# Reshaping a minibinder against a Paenibacillus flavodoxin-like protein

Our target was a flavodoxin-like domain-containing protein from Paenibacillus: MRTLILYATKYGCTEKAAYLLKSQLRGEVEAINLKYVKVPPLTAYDNIILGGSVYYGKIRKEMAQFSRDNKEMLKSKRLGLFICAGLKGEQAEQELRLAFPEELYSKALVKEVFGDEIYTDKMSATDKLILRIAKGKEKGNTGLALDRITSFAHAMN

We started from this 65-residue minibinder: PSEEVRLLRIHIAKQKRIIAEYMKKNGIKDGQNLDDLDDDIRDEYEELNAKLEYLKKLLIKAQQQ

Folding the sequences together gives this model.
Amino acid sequence: MRTLILYATKYGCTEKAAYLLKSQLRGEVEAINLKYVKVPPLTAYDNIILGGSVYYGKIRKEMAQFSRDNKEMLKSKRLGLFICAGLKGEQAEQELRLAFPEELYSKALVKEVFGDEIYTDKMSATDKLILRIAKGKEKGNTGLALDRITSFAHAMN
Amino acid sequence: PSEEVRLLRIHIAKQKRIIAEYMKKNGIKDGQNLDDLDDDIRDEYEELNAKLEYLKKLLIKAQQQ
């Protein structure tokens, strides 16, 4: 079986998550950054995985646009969805639901929040304030959720 | 809550200044068609504005609590 992982990120965290996922998937697996690489014909793949970074409540625009432009084709595939985001709990789940068209979210075989790698020593004062206010209701890991990535891969296999 | 509101207002003002300086540096004018910008410039500009809008949403939420 052939699997295409499409990801969009400003920083490397979502790329790291995509390659960790690739290493655990069976068959031929290709991971492509939507910003830099032209997407091959989707008809060539049995499984499609879409993933993106969420900043300030929004998934990367490249992923949002791709999902909307290819919605009907994507609905016909075994579809997995993920985001990389620093929030946890219900706020993270809401970001996941809003990141993709509702039809794709509902159709997806597996959908998950993989967390984020937070580099607090490089954060602006504004970003620290945002995290403090948003995180104050939900506490949890600040790194990639490796167990969720493994479970996601098992569900896709 | 009043301390949270106070800090959010400070950081909103700071973010507005950051956006204004980015616009000046890159020749971006109010009302400009964003499709005219280089991709990297447009991406950063849109992210800076998304951050401002997120701060405004947090402020509204904090004022209602």
């Amino acid at each position: 079986m052939r699997t295409l992982i499409l990801y969009a990120t400003k920083y490397g965290c979502t790329e790291k998550a995509a390659y960790l996922l690739k290493s655990q998937l069976r068959g031929e697996v290709e991971a492509i950054n939507l910003k830099y690489v032209k997407v091959p014909p989707l008809t060539a793949y049995d499984n499609i995985i879409l993933g993106g970074s969420v900043y300030y409540g929004k998934i990367r625009k490249e992923m949002a646009q791709f999902s909307r432009d290819n919605k009907e084709m994507l609905k016909s595939k075994r579809l997995g969805l993920f985001i990389c985001a620093g929030l946890k709990g219900e706020q993270a789940e809401q970001e996941l639901r809003l990141a993709f068209p509702e039809e794709l979210y509902s159709k997806a075989l597996v959908k998950e929040v993989f967390g984020d790698e937070i580099y607090t020593d490089k954060m602006s004062a504004t970003d620290k304030l945002i995290l403090r206010i948003a995180k104050g209701k939900e506490k949890g890991n600040t790194g990639l959720a490796l167990d969720r990535i493994t479970s996601f891969a098992h569900a896709m296999n | 809550p009043s301390e949270e509101v106070r800090l959010l207002r400070i950081h909103i003002a700071k973010q507005k200044r950051i956006i204004a300086e980015y616009m000046k540096k890159n020749g971006i004018k109010d009302g400009q068609n964003l499709d005219d910008l280089d991709d990297d410039i447009r991406d950063e500009y849109e992210e800076l504005n998304a951050k401002l809008e997120y701060l405004k949403k947090l402020l509204i939420k904090a004022q209602q609590q």

The binder's two helices faced a target helix carrying Thr126, Ile130 and Ile133, and nearby loops carrying Lys10 and Tyr56. Every structure and outcome you will meet was computed, and none was measured at the bench. Each round mutated the best design so far, which we'll call the reference.

## Round 1

We began with L8M, E44P, K51R and Y54T. Binder Leu8 had touched target Leu129 and Ile133, Glu44 had paired with target Lys10, and Lys51 and Tyr54 had rested against target Tyr56 and Ile130.

Here the mutations sharply lowered predicted binding. No reliable bound arrangement emerged. A helix-breaking proline and the loss of an aromatic ring were both plausible causes.

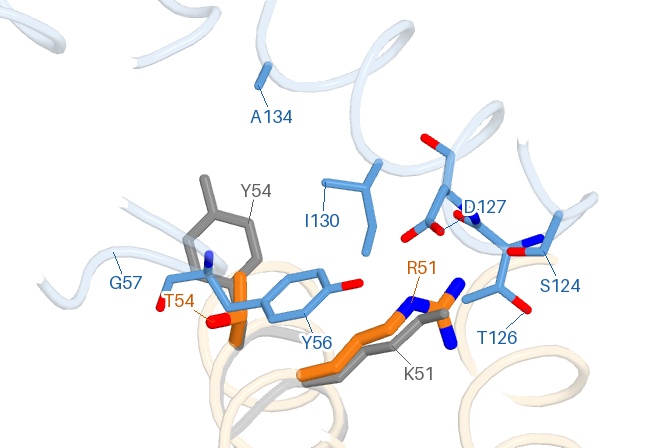
K51R and Y54T overlaid on the earlier pose near target Tyr56, Asp127 and Ile130, with old side chains gray, new ones orange and target residues blue. These views use one predicted model apiece and draw its polar contacts as dashes; the text counts only contacts that most of the models share.

## Round 2

Next came E4D and A50L. In the first helix, Glu4 had touched target Ile133; in the second, Ala50 had only grazed target Tyr56.

The variant's predicted affinity increased, and it became the reference. Asp4 added a salt bridge to target Arg132, while Leu50 reached target Tyr56 and Lys58, probably filling space that alanine had left empty. Either could have supplied the gain.

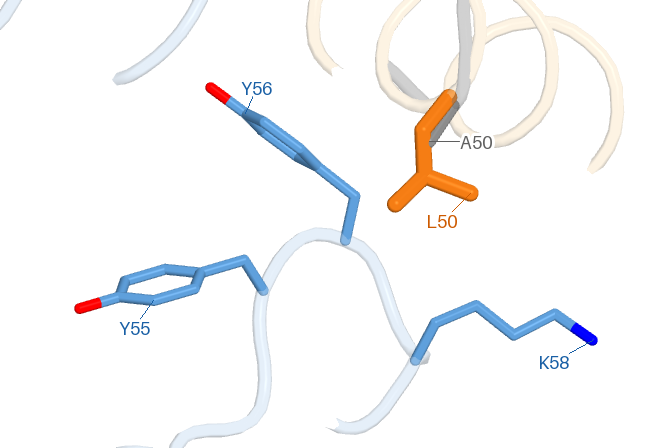
A50L beside target Tyr55, Tyr56 and Lys58.

## Round 3

E47K reversed a charge that had paired with target Lys10, and L58T shortened a side chain lying against target Ile130 and Ile133.

In silico, affinity declined steeply relative to the reference. The binder found no dependable placement, perhaps because lysine now faced lysine, or because threonine covered the isoleucines poorly.

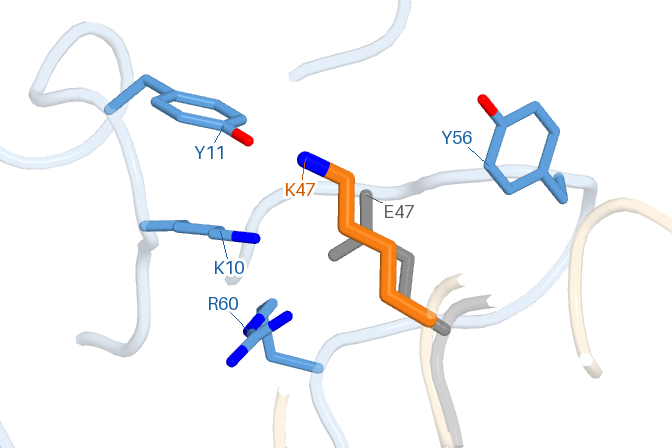
E47K overlaid on the earlier pose near target Lys10, Tyr56 and Arg60.

## Round 4

E47R replaced the same partner of target Lys10, while L50Y replaced the leucine against target Tyr56 and Lys58.

These mutations left a much weaker predicted binder. Arg47 merely brushed Tyr56, Tyr50 lost Lys58, and binder Glu46 lost its salt bridge to target Lys61. A positive charge probably suited this basic neighborhood badly.

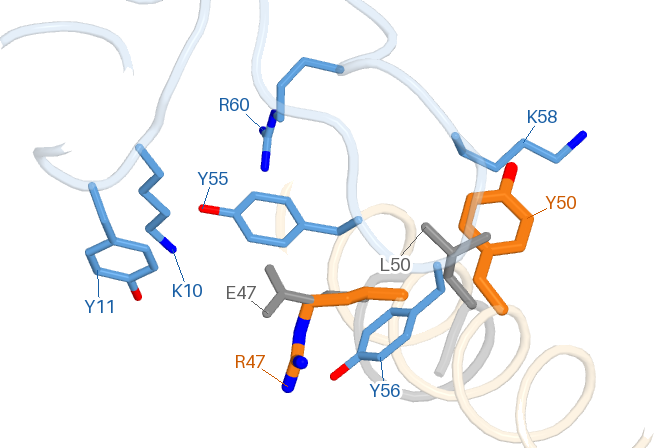
L50Y and E47R near target Lys10, Tyr56, Lys58 and Arg60.

## Round 5

A13N and N26H changed two first-helix residues that had no lasting contact with the target.

Per the model, they probably left recognition intact, and we kept the existing reference. Neither new residue engaged the target, although binder Glu47 picked up a salt bridge to target Arg60.

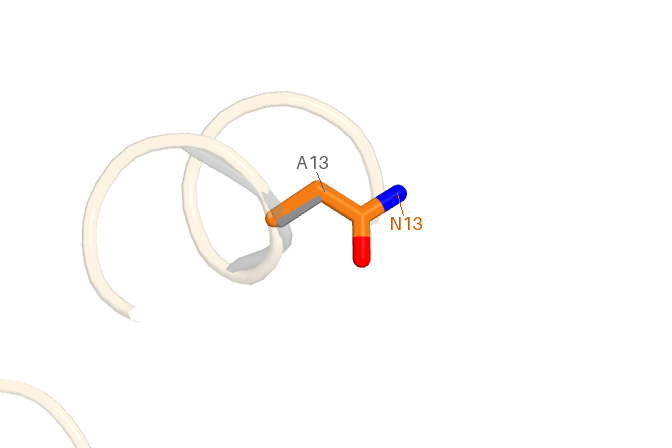
A13N, with no target residue close enough to draw.

## Round 6

Q15T changed a residue without a steady partner, and E47M removed the acid paired with target Lys10.

Here the pair raised predicted binding and was carried forward. Thr15 just reached target Thr126. Met47 settled against target Lys10, Tyr55 and Tyr56, while binder Asp43 formed salt bridges to target Lys10 and Arg60. Plausibly, methionine added nonpolar contact while a neighboring acid took over the charge pairing.

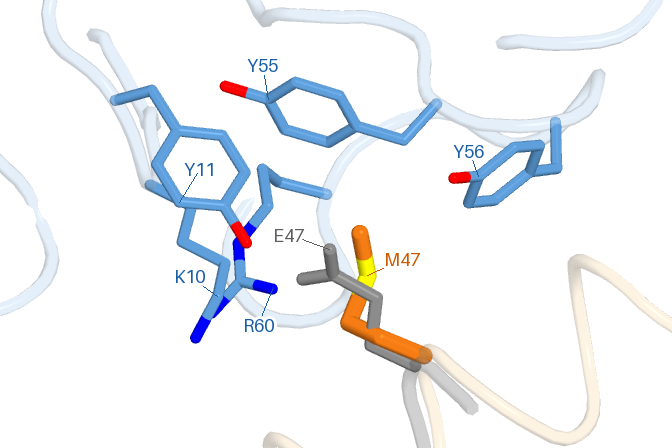
E47M among target Lys10, Tyr55, Tyr56 and Arg60.

## Round 7

D4E and T15Q restored the starting residues near target Arg132 and Thr126. With them came M47Y and L50I, both at positions touching target Tyr56.

The variant's predicted affinity decreased. Tyr47 kept methionine's partners, but Glu4 lacked the Arg132 salt bridge and Ile50 lost Tyr56. Contacts gained in round 2 had thus disappeared, which may explain the decline.

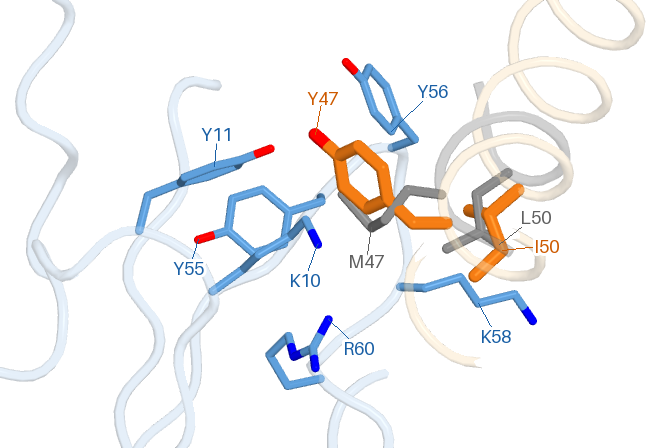
M47Y and L50I near target Lys10, Tyr55, Tyr56 and Lys58.

## Round 8

M47F put a ring where methionine had met target Lys10, Tyr55 and Tyr56. L55Q replaced a leucine touching target Thr126 and Ile130.

In silico, affinity declined relative to the reference. Phe47 additionally reached target Tyr11, but Gln55 lost Thr126. A polar amide may have been a poor cover for this patch.

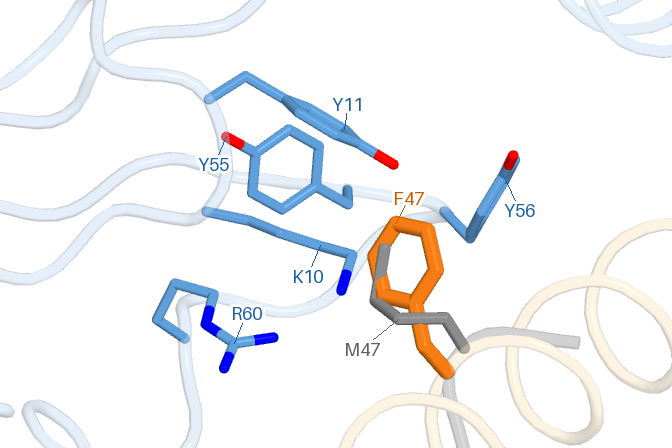
M47F near target Lys10, Tyr11, Tyr55 and Tyr56.

## Round 9

We then tried A13N, E21K, K61R and A62V. Of the old residues, only binder Lys61 had approached the target, grazing Gln91.

The set left a stronger predicted binder, our new reference. Arg61 hydrogen-bonded to target Gln91 and the backbone of Ile133 and Ala134, probably helped by arginine's several donor groups. Val62 brushed target Ile133, while Asn13 and Lys21 made no steady contact.

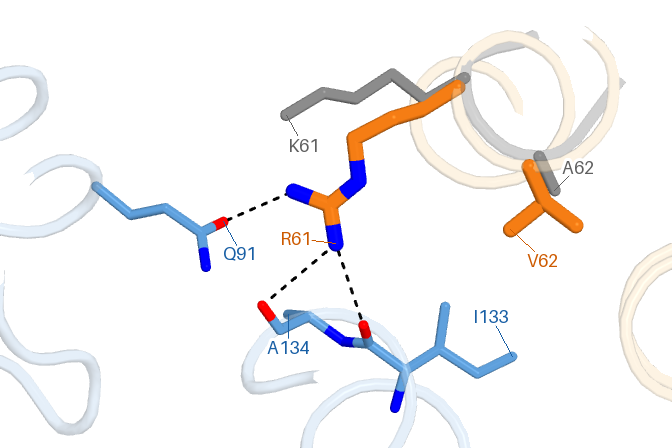
K61R and A62V beside target Gln91, Ile133 and Ala134.

## Round 10

H11N, Y54F, L55V and V62I came together. His11 had touched target Ala125 and Leu129 and hydrogen-bonded to Thr126. Tyr54 and Leu55 had shared target Ile130, and Val62 had skimmed Ile133.

Per the model, recognition was probably severely impaired. Ile62 fitted more closely against Ile133, but Asn11 lost the hydrogen bond, Phe54 lost target Gly57, and Val55 lost Thr126. Smaller side chains seemed to loosen the center of the interface.

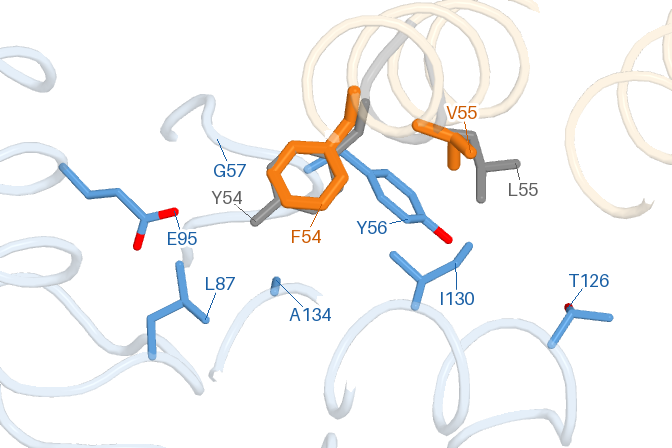
Y54F and L55V near target Tyr56, Gly57, Thr126 and Ile130.

## Round 11

K51R replaced the lysine paired with target Asp127. Y54L removed a ring spanning target Tyr56, Gly57, Ile130 and Ala134.

Here the mutations lowered predicted binding. Arg51 kept the salt bridge and added a hydrogen bond to Tyr56, but Leu54 reached only Tyr56 and Ile130, and binder Arg61 lost its bonds to target Gln91 and Ala134. Leucine was perhaps too small to span the site.

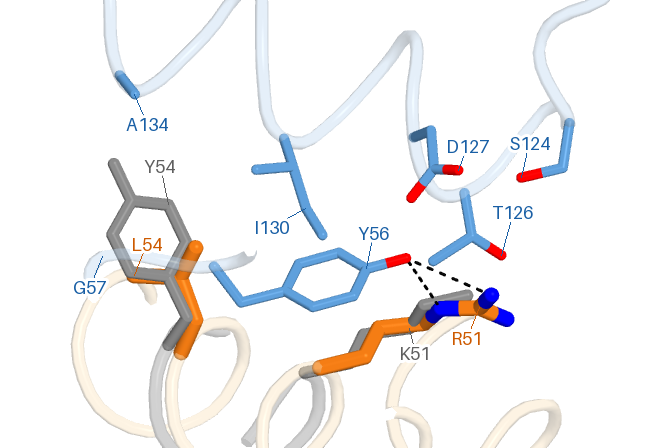
K51R and Y54L near target Tyr56, Asp127, Ile130 and Ala134.

## Round 12

L58E put an acid where leucine had covered target Ile130, Ile133 and Ala134. R61K replaced the arginine bonded to target Gln91 and nearby backbone.

The variant's predicted affinity decreased greatly. Glu58 scarcely reached Ile133, and binder Lys61 held no steady contact. Earlier references had tolerated that lysine, so the charge on a hydrophobic patch was the stronger suspect.

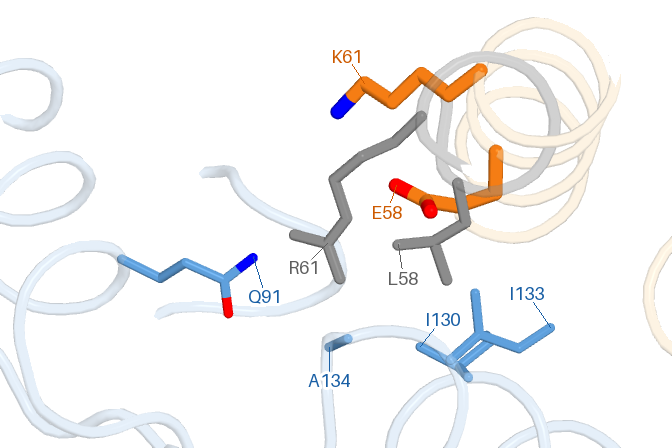
L58E and R61K near target Gln91, Ile130, Ile133 and Ala134.

## Round 13

M47F returned, beside target Lys10, Tyr55 and Tyr56, this time with R61Y at the position bonded to target Gln91.

In silico, affinity declined relative to the reference. Phe47 kept methionine's partners, whereas Tyr61 found none. The missing arginine hydrogen bonds offered the likelier explanation, though phenylalanine was never tested alone.

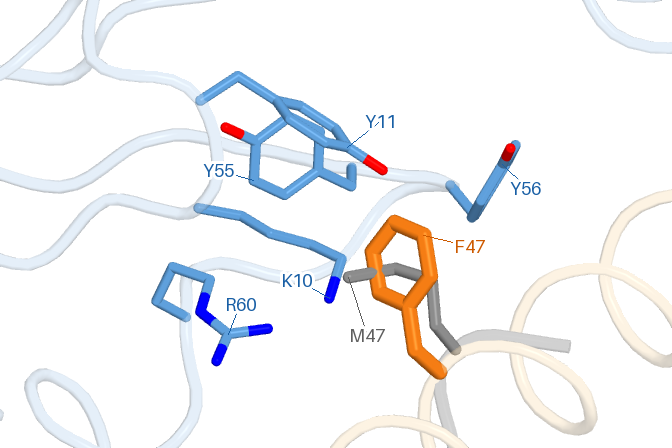
M47F beside target Lys10, Tyr55 and Tyr56.

## Round 14

M47V shortened the residue against target Lys10, Tyr55 and Tyr56, and K51Y removed the charge paired with target Asp127.

These mutations left a far weaker predicted binder. With no trustworthy complex to inspect, we could only suspect valine's short reach, the missing salt bridge, or crowding by tyrosine.

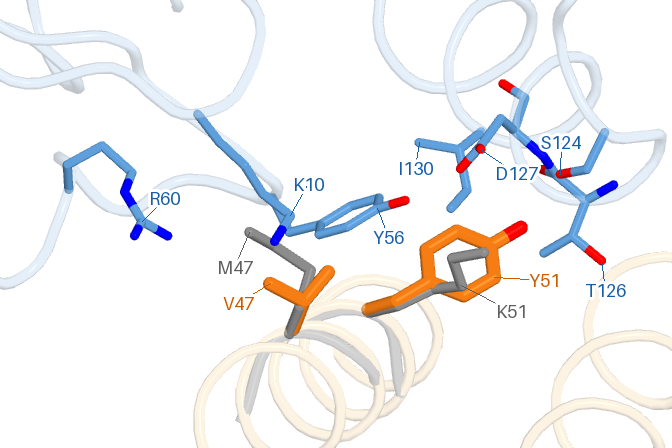
K51Y and M47V overlaid on the earlier pose near target Lys10, Tyr56 and Asp127.

## Round 15

E46D shortened the acid paired with target Lys61, while L55F enlarged the residue on target Thr126 and Ile130.

Per the model, recognition probably suffered badly. Asp46 lost its salt bridge. Phe55 kept both partners, but the binder's His11 no longer hydrogen-bonded to Thr126, nor did its Lys51 pair with target Asp127. The ring may have displaced its neighbors.

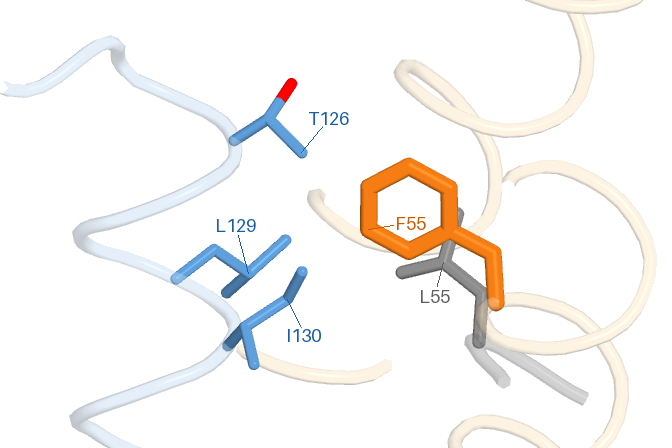
L55F near target Thr126, Leu129 and Ile130.

## Round 16

H11Q replaced the histidine on target Ala125, Thr126 and Leu129. R61N shortened the arginine reaching target Gln91.

Here the mutations lowered predicted binding substantially. Gln11 kept the Thr126 hydrogen bond but lost Ala125 and Leu129. Asn61 made no lasting contact, and binder Leu58 slipped off target Ile133 and Ala134. Polar groups apparently needed the right shape and reach as well.

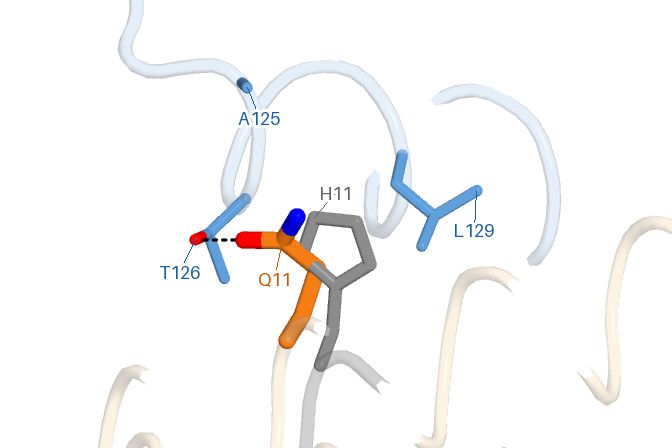
H11Q beside target Ala125, Thr126 and Leu129.

## What this target wants

The best design came from round 9, and its predicted binding was far better than at the start. It carried E4D, A13N, Q15T, E21K, E47M, A50L, K61R and A62V: PSEDVRLLRIHINKTKRIIAKYMKKNGIKDGQNLDDLDDDIRDEYEMLNLKLEYLKKLLIRVQQQ

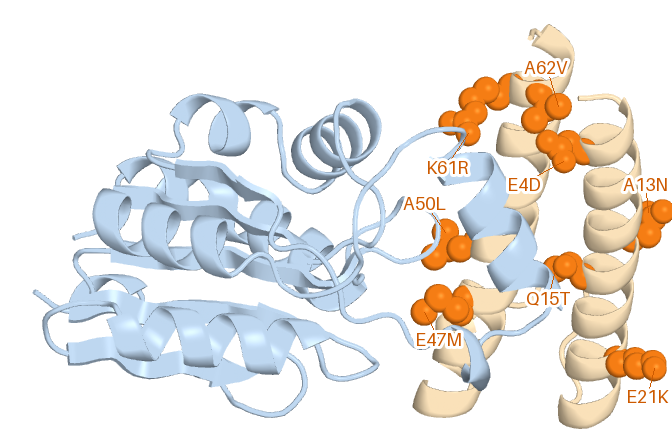
The final complex, with the target pale blue, the binder pale orange and side chains that differ from the start as orange spheres.

Because mutations always came in groups, the lessons for single positions are inferences. The predictions favor nonpolar cover for the target helix: binder Leu7 and Leu8 on Leu129, and Leu55 and Leu58 on Ile130. Around target Tyr56, they favor flexible Met47, Leu50 and the broad ring of Tyr54.

They also favor well-placed polar partners: binder His11 for target Thr126, Lys51 for Asp127, Asp4 for Arg132, and Arg61 for Gln91 and nearby backbone. The binder's acidic Asp43 and Glu46 complement the target's basic Lys10, Arg60 and Lys61.

On the binder, the predictions argue against positive charge at 47, polar residues at 55 or 58, a smaller or bulkier residue at 55, and giving up His11, Tyr54 or Arg61.